The surface that the nanobody covered was formed by the ends of neighboring helices and their adjoining loops on a Cro/CI family transcriptional regulator from Comamonadaceae. Alanines and glycines left part of the target's backbone accessible there, with leucines, threonines and a few charged residues alongside.

Target sequence: MKHAAFAKRASTEAGGPTALARALGKSPSEISQWISGRRPIPAACAASLEKLTSVTRQDLFPDQYTQIWPELAQPSTPGKEVGND

Starting nanobody sequence: QVQLQESGGGLVQPGGSLRLSCAASGFTFSLHTMGWFRQAPGKEREFVAASSSRDGGTNYADSVKGRFTISTDNAKNTVYLQMNSLNSGDTAVYYCAARFGSDPFGRLEKDFFYWGQGTQVTVSS

The two are predicted to dock like this:
Amino acid sequence: MKHAAFAKRASTEAGGPTALARALGKSPSEISQWISGRRPIPAACAASLEKLTSVTRQDLFPDQYTQIWPELAQPSTPGKEVGND
Amino acid sequence: QVQLQESGGGLVQPGGSLRLSCAASGFTFSLHTMGWFRQAPGKEREFVAASSSRDGGTNYADSVKGRFTISTDNAKNTVYLQMNSLNSGDTAVYYCAARFGSDPFGRLEKDFFYWGQGTQVTVSS
Repeated sequence: MKHAAFAKRASTEAGGPTALARALGKSPSEISQWISGRRPIPAACAASLEKLTSVTRQDLFPDQYTQIWPELAQPSTPGKEVGND
Repeated sequence: QVQLQESGGGLVQPGGSLRLSCAASGFTFSLHTMGWFRQAPGKEREFVAASSSRDGGTNYADSVKGRFTISTDNAKNTVYLQMNSLNSGDTAVYYCAARFGSDPFGRLEKDFFYWGQGTQVTVSS
């Protein structure tokens, strides 16, 4: 659900799913699967989406992003840190 | 749907100046790299200039450095090409192009997904 909405936003910003797919090195079919909700956006794509779009790694993985990307564990938003280990 | 519409082409004398404009719609302008390519008769289309709206980077072909300036107006979703000190080698159809993303070093025609129909620039004595 939430990945589908973020994929749609990213696709709209690019001008369409084909342009987004090309920028990510993915097929348009993969982008369509994200938009339809059939598959989540892979964590491996999240940094590229953040560079290209308004969608952030924290948007995609709000509970896990500091575990996946430890460099994001710096306190810029108090009390919102992911990864209470 | 994405649309790119060039304007400002025409006939100019050597040493003269022209300003090309390209109005864009259908995507988030600030997340794209806008560029200009040109194609002279009998030649392959070549890179002229690109401007990344996100990081402010610009890139120019060696043949136009110091003479051409690319700029953008994000409020109008428009990219410009100011062309000064024009010579006969600048005669071409000029195309506005857009690439999603802000790679400041990408000059490849194949990386630009959206294209205008082109505007003719003719430099004749």

All structures and binding effects described here came from computation, so experiments might tell a different story. Residues were numbered sequentially along each chain, without an antibody numbering scheme.

In the starting model, two of the binder's three complementarity-determining regions (CDRs) supplied most of the interface. In CDR1, Thr28 and Leu31 lay against target Glu13, with Thr28 adding a hydrogen bond between the two backbones, while His32 bonded to the backbone of target Ala14. In CDR3, Phe100 covered target Ala14, Leu20, Ala23, Leu52 and Thr53; Phe113 rested on target Thr18, Ala19 and Arg22; and Tyr114 hydrogen-bonded to the backbone of target Ala14 and Gly15. Binder Val2, Arg54 and Lys110 met target Gly15, Lys51 and Arg22, respectively. Each new design was made from, and compared with, the working design, meaning the best one found up to that point.

## Design 1: Leu31Glu

The CDR1 substitution Leu31Glu was predicted to be severely damaging. Leucine had rested against target Glu13, whereas the glutamate variant could not be placed reliably on the target. A negative charge beside Glu13 was a plausible source of repulsion, although the loss of leucine's hydrophobic surface may have mattered as well. The starting sequence remained the working design.

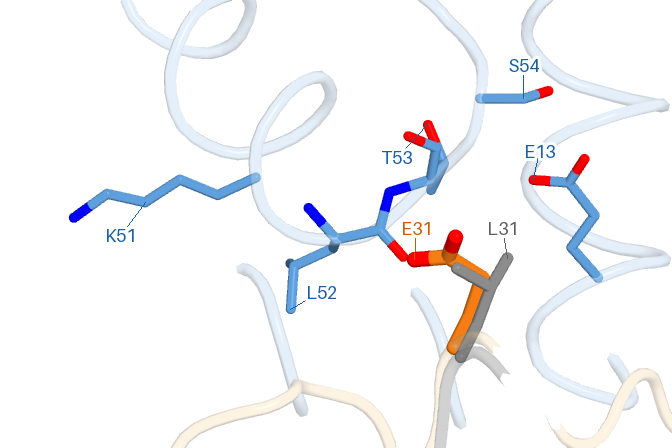
Leu31Glu laid onto the earlier design's pose, with the old side chain in gray, the new one in orange, and target Glu13, Lys51, Leu52, Thr53 and Ser54 in blue. Only one of the repeated predictions is pictured each time, with dashes for its possible hydrogen bonds; only those that persist from model to model count as bonds in the text.

## Design 2: Ser53Ala and Asp55Thr

Together, Ser53Ala and Asp55Thr in the binder's CDR2 were predicted to be advantageous. Neither position made a persistent contact with the target before or after the change, so the contacts did not explain the gain. Removing a hydroxyl at one site and a negative charge at the other might have altered the loop's shape or electrostatics, but their contributions could not be separated. Both entered the working design.

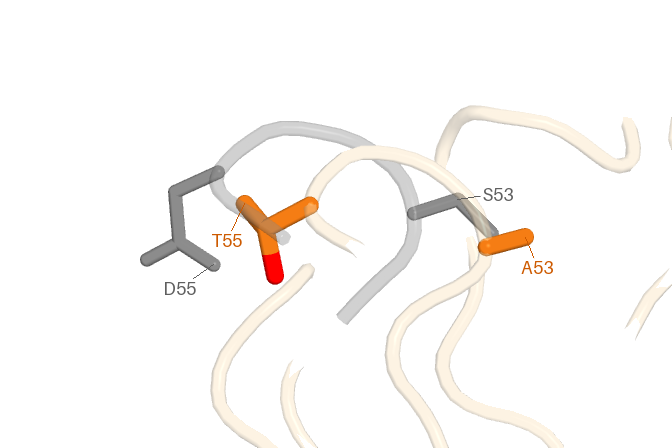
Ser53Ala and Asp55Thr in the binder, with no target residue near enough to be drawn.

## Design 3: Leu31Val

For Leu31Val, the predicted effect was strongly damaging. In the working design, binder Leu31 touched target Glu13 and Thr53; with valine, no dependable arrangement of the complex emerged. Valine is also hydrophobic, but it is shorter and branches closer to the backbone. The result suggested that this position needed a suitable reach or shape as well as nonpolar character, and leucine was retained.

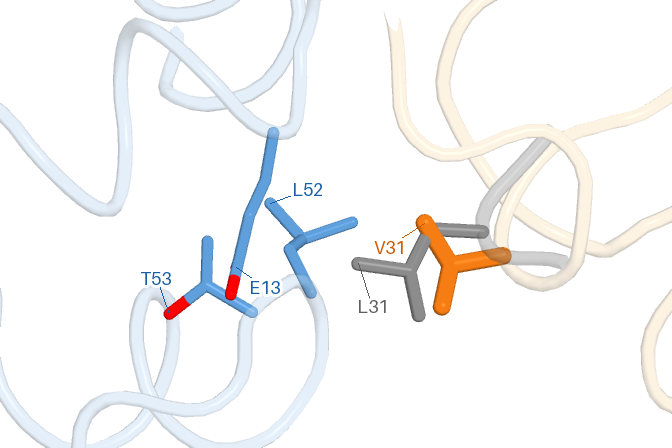
Leu31Val superimposed on the earlier design's pose, beside target Glu13, Leu52 and Thr53.

## Design 4: Phe113Leu

Phe113Leu, in CDR3, was predicted to be advantageous. The phenylalanine ring had lain across target Thr18, Ala19 and Arg22. Leucine kept the contacts with Thr18 and Ala19 and gave up Arg22, while binder Phe100 gained a contact with target Ala19. One possible reading was that the smaller side chain let the Phe100 ring settle more closely against the helix. Leu113 was carried forward.

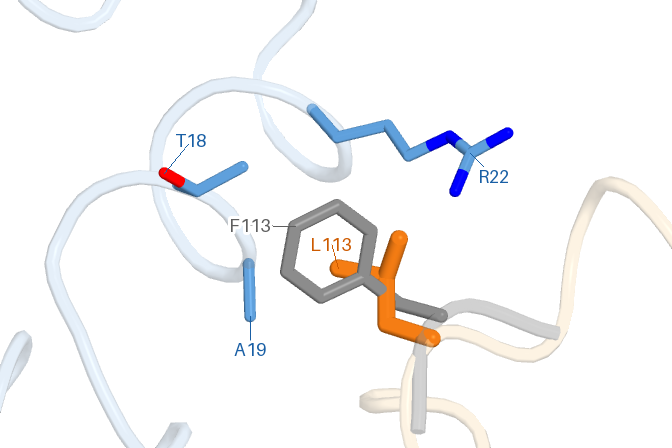
Phe113Leu next to target Thr18, Ala19 and Arg22.

## Design 5: Gly26Phe

Introducing an aromatic ring into CDR1 through Gly26Phe was predicted to be highly damaging. Glycine had only grazed target Thr12 and Gly15, and the variant's position on the target was uncertain. Glycine takes up little room and permits backbone angles that other residues disfavor, so phenylalanine may have crowded or distorted the loop. The substitution was discarded.

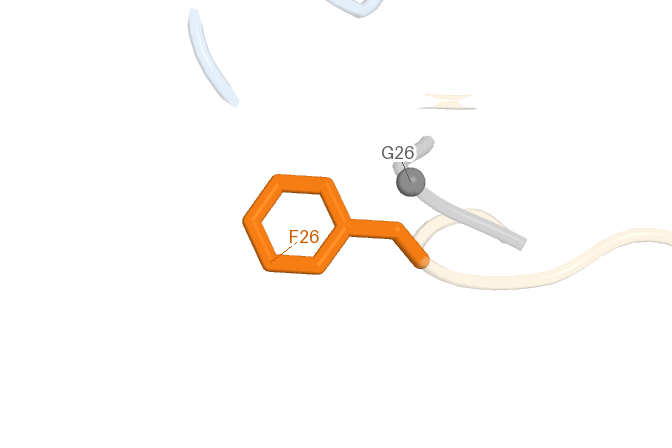
Gly26Phe laid onto the earlier design's pose, with no target residue close enough to appear.

## Design 6: Leu31Val

Leu31Val was tried again, now in the presence of Leu113, and was once more predicted to be severely damaging. Binder Leu31 had contacted target Glu13 in this background, and the valine variant again lacked a reliable binding orientation. The repeat supported the inference that a short, beta-branched residue fitted this site poorly. The working design kept Leu31.

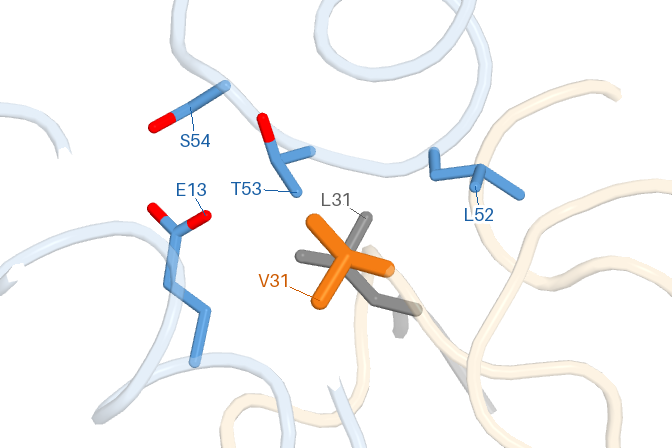
Leu31Val with target Glu13, Leu52, Thr53 and Ser54.

## Design 7: Phe105Ser

An advantageous effect was predicted for Phe105Ser in CDR3. Neither residue engaged the target consistently, but after the substitution binder Phe100 regained its contact with target Thr53. Any benefit therefore seemed indirect: replacing a bulky ring with a small polar group may have let CDR3 sit differently against the surface. Ser105 became part of the working design.

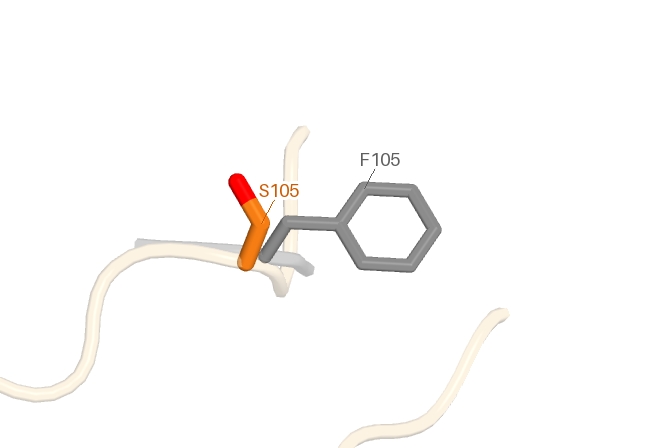
Phe105Ser, with no target residue within drawing distance.

## Design 8: Tyr114Thr

Tyr114Thr was predicted to be damaging. Tyrosine had hydrogen-bonded to the backbone of target Ala14 and Gly15 while lying against Gly15 and Ala19. Threonine held no lasting contact, and binder Phe100 also lost touch with target Thr53. Although both side chains carry a hydroxyl, threonine was probably too short to reach the target, and it offered no flat ring to cover the exposed backbone. Tyr114 stayed.

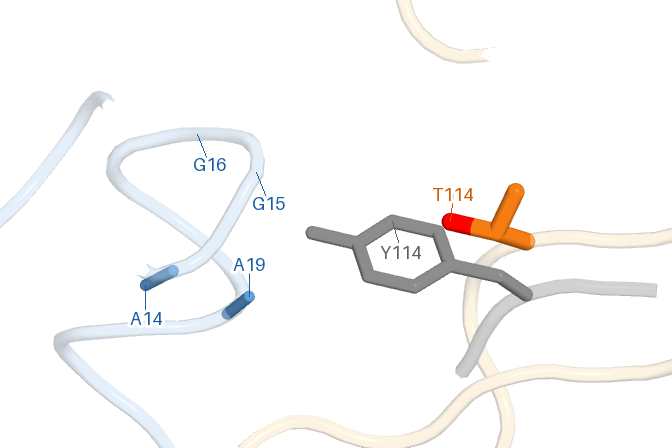
Tyr114Thr beside target Ala14, Gly15, Gly16 and Ala19.

## Design 9: Leu31Tyr and Gly101Met

The pairing of Leu31Tyr in CDR1 with Gly101Met in CDR3 was predicted to be damaging. Tyr31 kept the contact with target Glu13 and extended to target Thr53 and Ser54, while Met101 pressed against target Leu52, which glycine had scarcely reached. These added contacts did not account for the decline. Burying a hydroxyl or restricting a flexible loop could have carried a cost, but neither substitution was tested alone. Neither was kept.

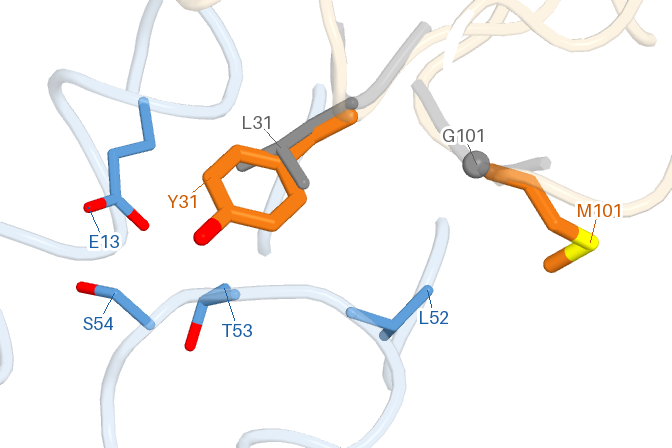
Leu31Tyr and Gly101Met with target Glu13, Leu52, Thr53 and Ser54.

## Design 10: Phe100Leu

Phe100Leu was predicted to be tolerated, with essentially no change. Phenylalanine had covered target Ala14, Ala19, Leu20, Ala23, Leu52 and Thr53. Leucine retained all but Ala19 and Thr53, and binder Leu31 picked up the contact with Thr53. This largely nonpolar patch thus appeared to accept an aliphatic side chain about as readily as an aromatic one. With no clear gain, the working design retained Phe100.

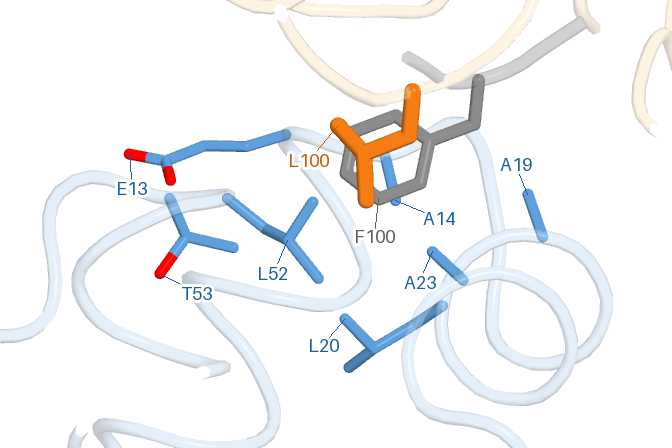
Phe100Leu among target residues including Ala14, Ala19, Leu20, Ala23, Leu52 and Thr53.

## Design 11: Phe112Tyr

Adding a hydroxyl through Phe112Tyr was neutral in the prediction. Both rings only brushed target Arg22, so the new polar group apparently had little to gain or disturb at this margin of the interface. The working design was left unchanged.

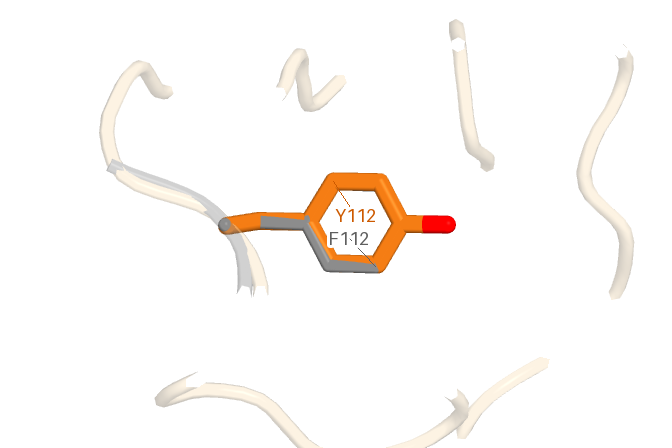
Phe112Tyr, with no target residue sufficiently close to be shown.

## Design 12: Phe27Tyr and Tyr114Phe

Phe27Tyr and Tyr114Phe, made together, were predicted to be strongly damaging. Binder Phe27 had made only glancing contact with target Thr12 through Gly15, whereas Tyr114 had bonded to the target backbone. The variant had no well-defined position on the target. Removing the Tyr114 hydroxyl would eliminate that side chain's ability to form hydrogen bonds, but adding one at position 27 could also have disturbed CDR1. The cause remained unresolved, and both substitutions were dropped.

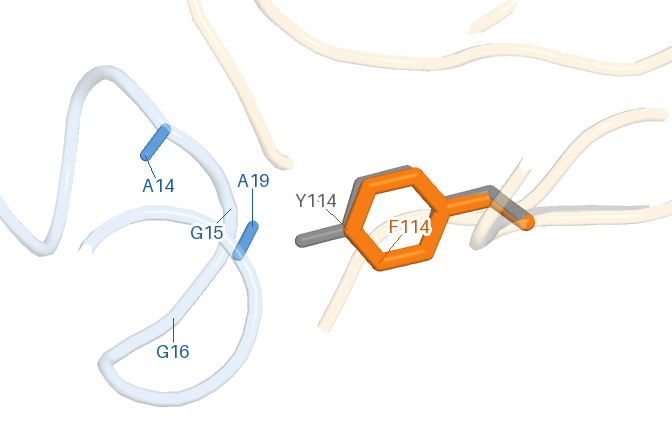
Tyr114Phe placed on the earlier design's pose, near target Ala14, Gly15, Gly16 and Ala19.

## Design 13: Phe27Asn and Tyr114Met

At the same positions, Phe27Asn with Tyr114Met was predicted to be severely damaging. The light contacts of Phe27 and the close fit of Tyr114 against target Gly15 and Ala19 gave way to a complex too uncertain to interpret. Methionine lacks both tyrosine's ring and its hydroxyl, while asparagine may have deprived CDR1 of hydrophobic support. Either substitution could have been responsible, and the working design took neither.

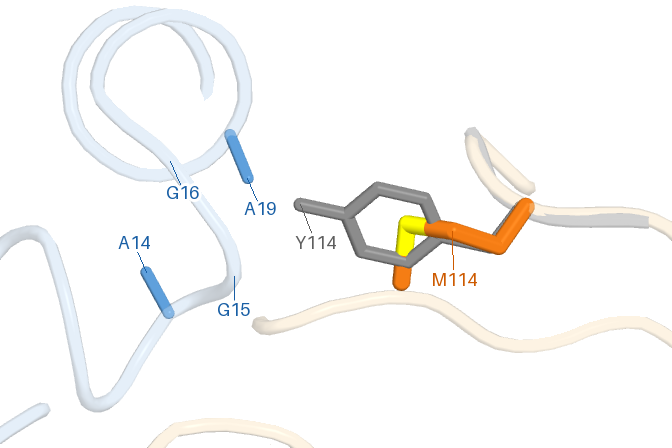
Tyr114Met overlaid on the earlier design's pose, with target Ala14, Gly15, Gly16 and Ala19.

## Design 14: Phe100Leu and Leu113Phe

Combining Phe100Leu with the reversion Leu113Phe was predicted to be advantageous. Leu100 contacted target Ala14, Ala23 and Leu52, giving up Ala19, Leu20 and Thr53, while Phe113 added target Arg22 to Thr18 and Ala19. Elsewhere, binder Leu31 gained target Thr53, and binder His32 lost its hydrogen bond to target Ala14.

Phe100Leu alone had been neutral, and leucine had been preferred at position 113 when position 100 held phenylalanine. The two sites therefore seemed coupled, perhaps because one ring and one smaller residue shared this face of the helix more comfortably than two rings did. Position 105 had also changed since the earlier comparison, however, which left that reading tentative. Both substitutions entered the working design.

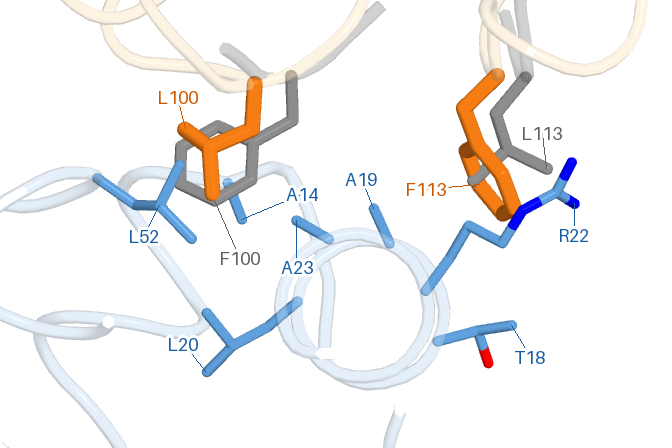
Phe100Leu and Leu113Phe against target Ala14, Thr18, Ala19, Leu20, Arg22, Ala23 and Leu52.

## Design 15: Phe113His

Phe113His was predicted to be tolerated, leaving the design about level. Histidine stayed against target Thr18 and Ala19 but no longer reached Arg22. A smaller, more polar ring apparently sufficed, which suggested that the Arg22 contact was dispensable. Phe113 remained in the working design.

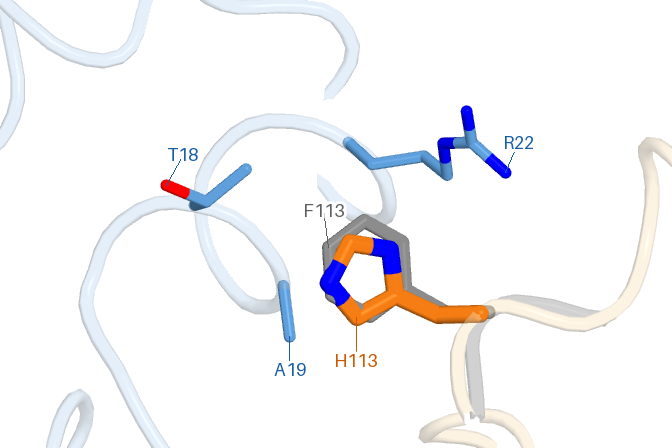
Phe113His alongside target Thr18, Ala19 and Arg22.

## Design 16: Leu31Phe and Phe113Val

Leu31Phe and Phe113Val were jointly predicted to be tolerated, without a net benefit. Phe31 kept target Glu13 and Thr53 and added Ser54, while Val113 still met target Thr18, Ala19 and Arg22. Binder His32 and Tyr114 gained hydrogen bonds to the backbone of target Ala14 and Gly16, respectively, and binder Leu100 reached target Leu20. The richer set of contacts did not translate into better predicted binding, and opposing effects of the two substitutions could not be excluded. The pair was not adopted.

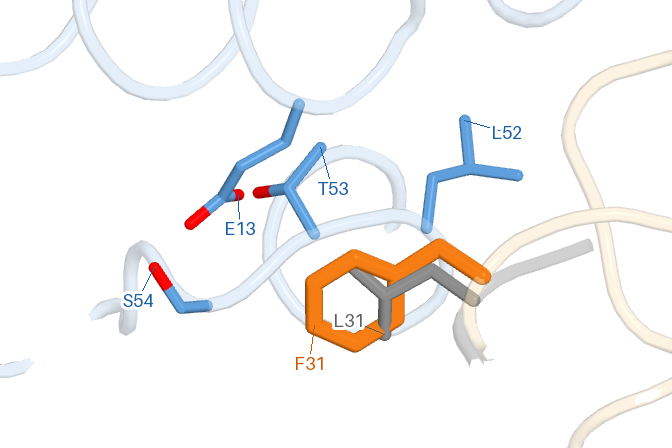
Leu31Phe near target Glu13, Leu52, Thr53 and Ser54.

## What the predictions favored

Design 14 was the best overall and was predicted to be far better than the starting nanobody. It carried Ser53Ala, Asp55Thr, Phe100Leu and Phe105Ser, with position 113 restored to phenylalanine, and its interface was modelled with confidence.

Final nanobody sequence: QVQLQESGGGLVQPGGSLRLSCAASGFTFSLHTMGWFRQAPGKEREFVAASSARTGGTNYADSVKGRFTISTDNAKNTVYLQMNSLNSGDTAVYYCAARLGSDPSGRLEKDFFYWGQGTQVTVSS

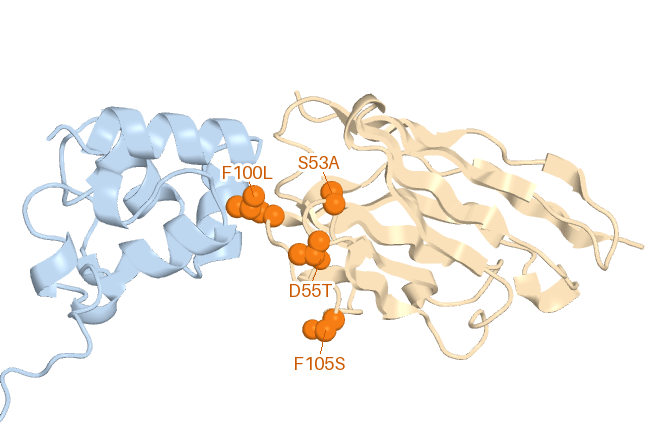
The whole final complex, with the target in pale blue, the binder in pale orange, and the side chains that differ from the start as orange spheres.

The predictions favored a binder that combined hydrogen bonds to the target's exposed backbone with nonpolar coverage of the adjacent helices. Tyrosine was preferred at binder position 114, where it could both cover and bond to the turn around target Gly15. Binder Thr28, Arg54 and Lys110 supplied further hydrogen bonds, and Val2 and His32 added packing, although none of these was varied.

Position 100 suited a hydrophobic residue, leucine or phenylalanine, facing target Ala14, Ala23 and Leu52. Position 113, over target Thr18 and Ala19, accepted more variety and seemed best chosen together with position 100, with Leu100 favoring phenylalanine or, about equally, histidine. Position 31 favored a hydrophobic side chain with leucine's reach toward target Glu13 and Thr53, and phenylalanine was tolerated there in one combination. Away from direct contact, Ser105 and the pair Ala53 and Thr55 were preferred in the binder.

The predictions argued against glutamate or valine at position 31, phenylalanine in place of Gly26, threonine in place of Tyr114, joint replacement of Phe27 and Tyr114, and Tyr31 combined with Met101. On this surface, they appeared to reward side chains of suitable shape and reach more than additional contact.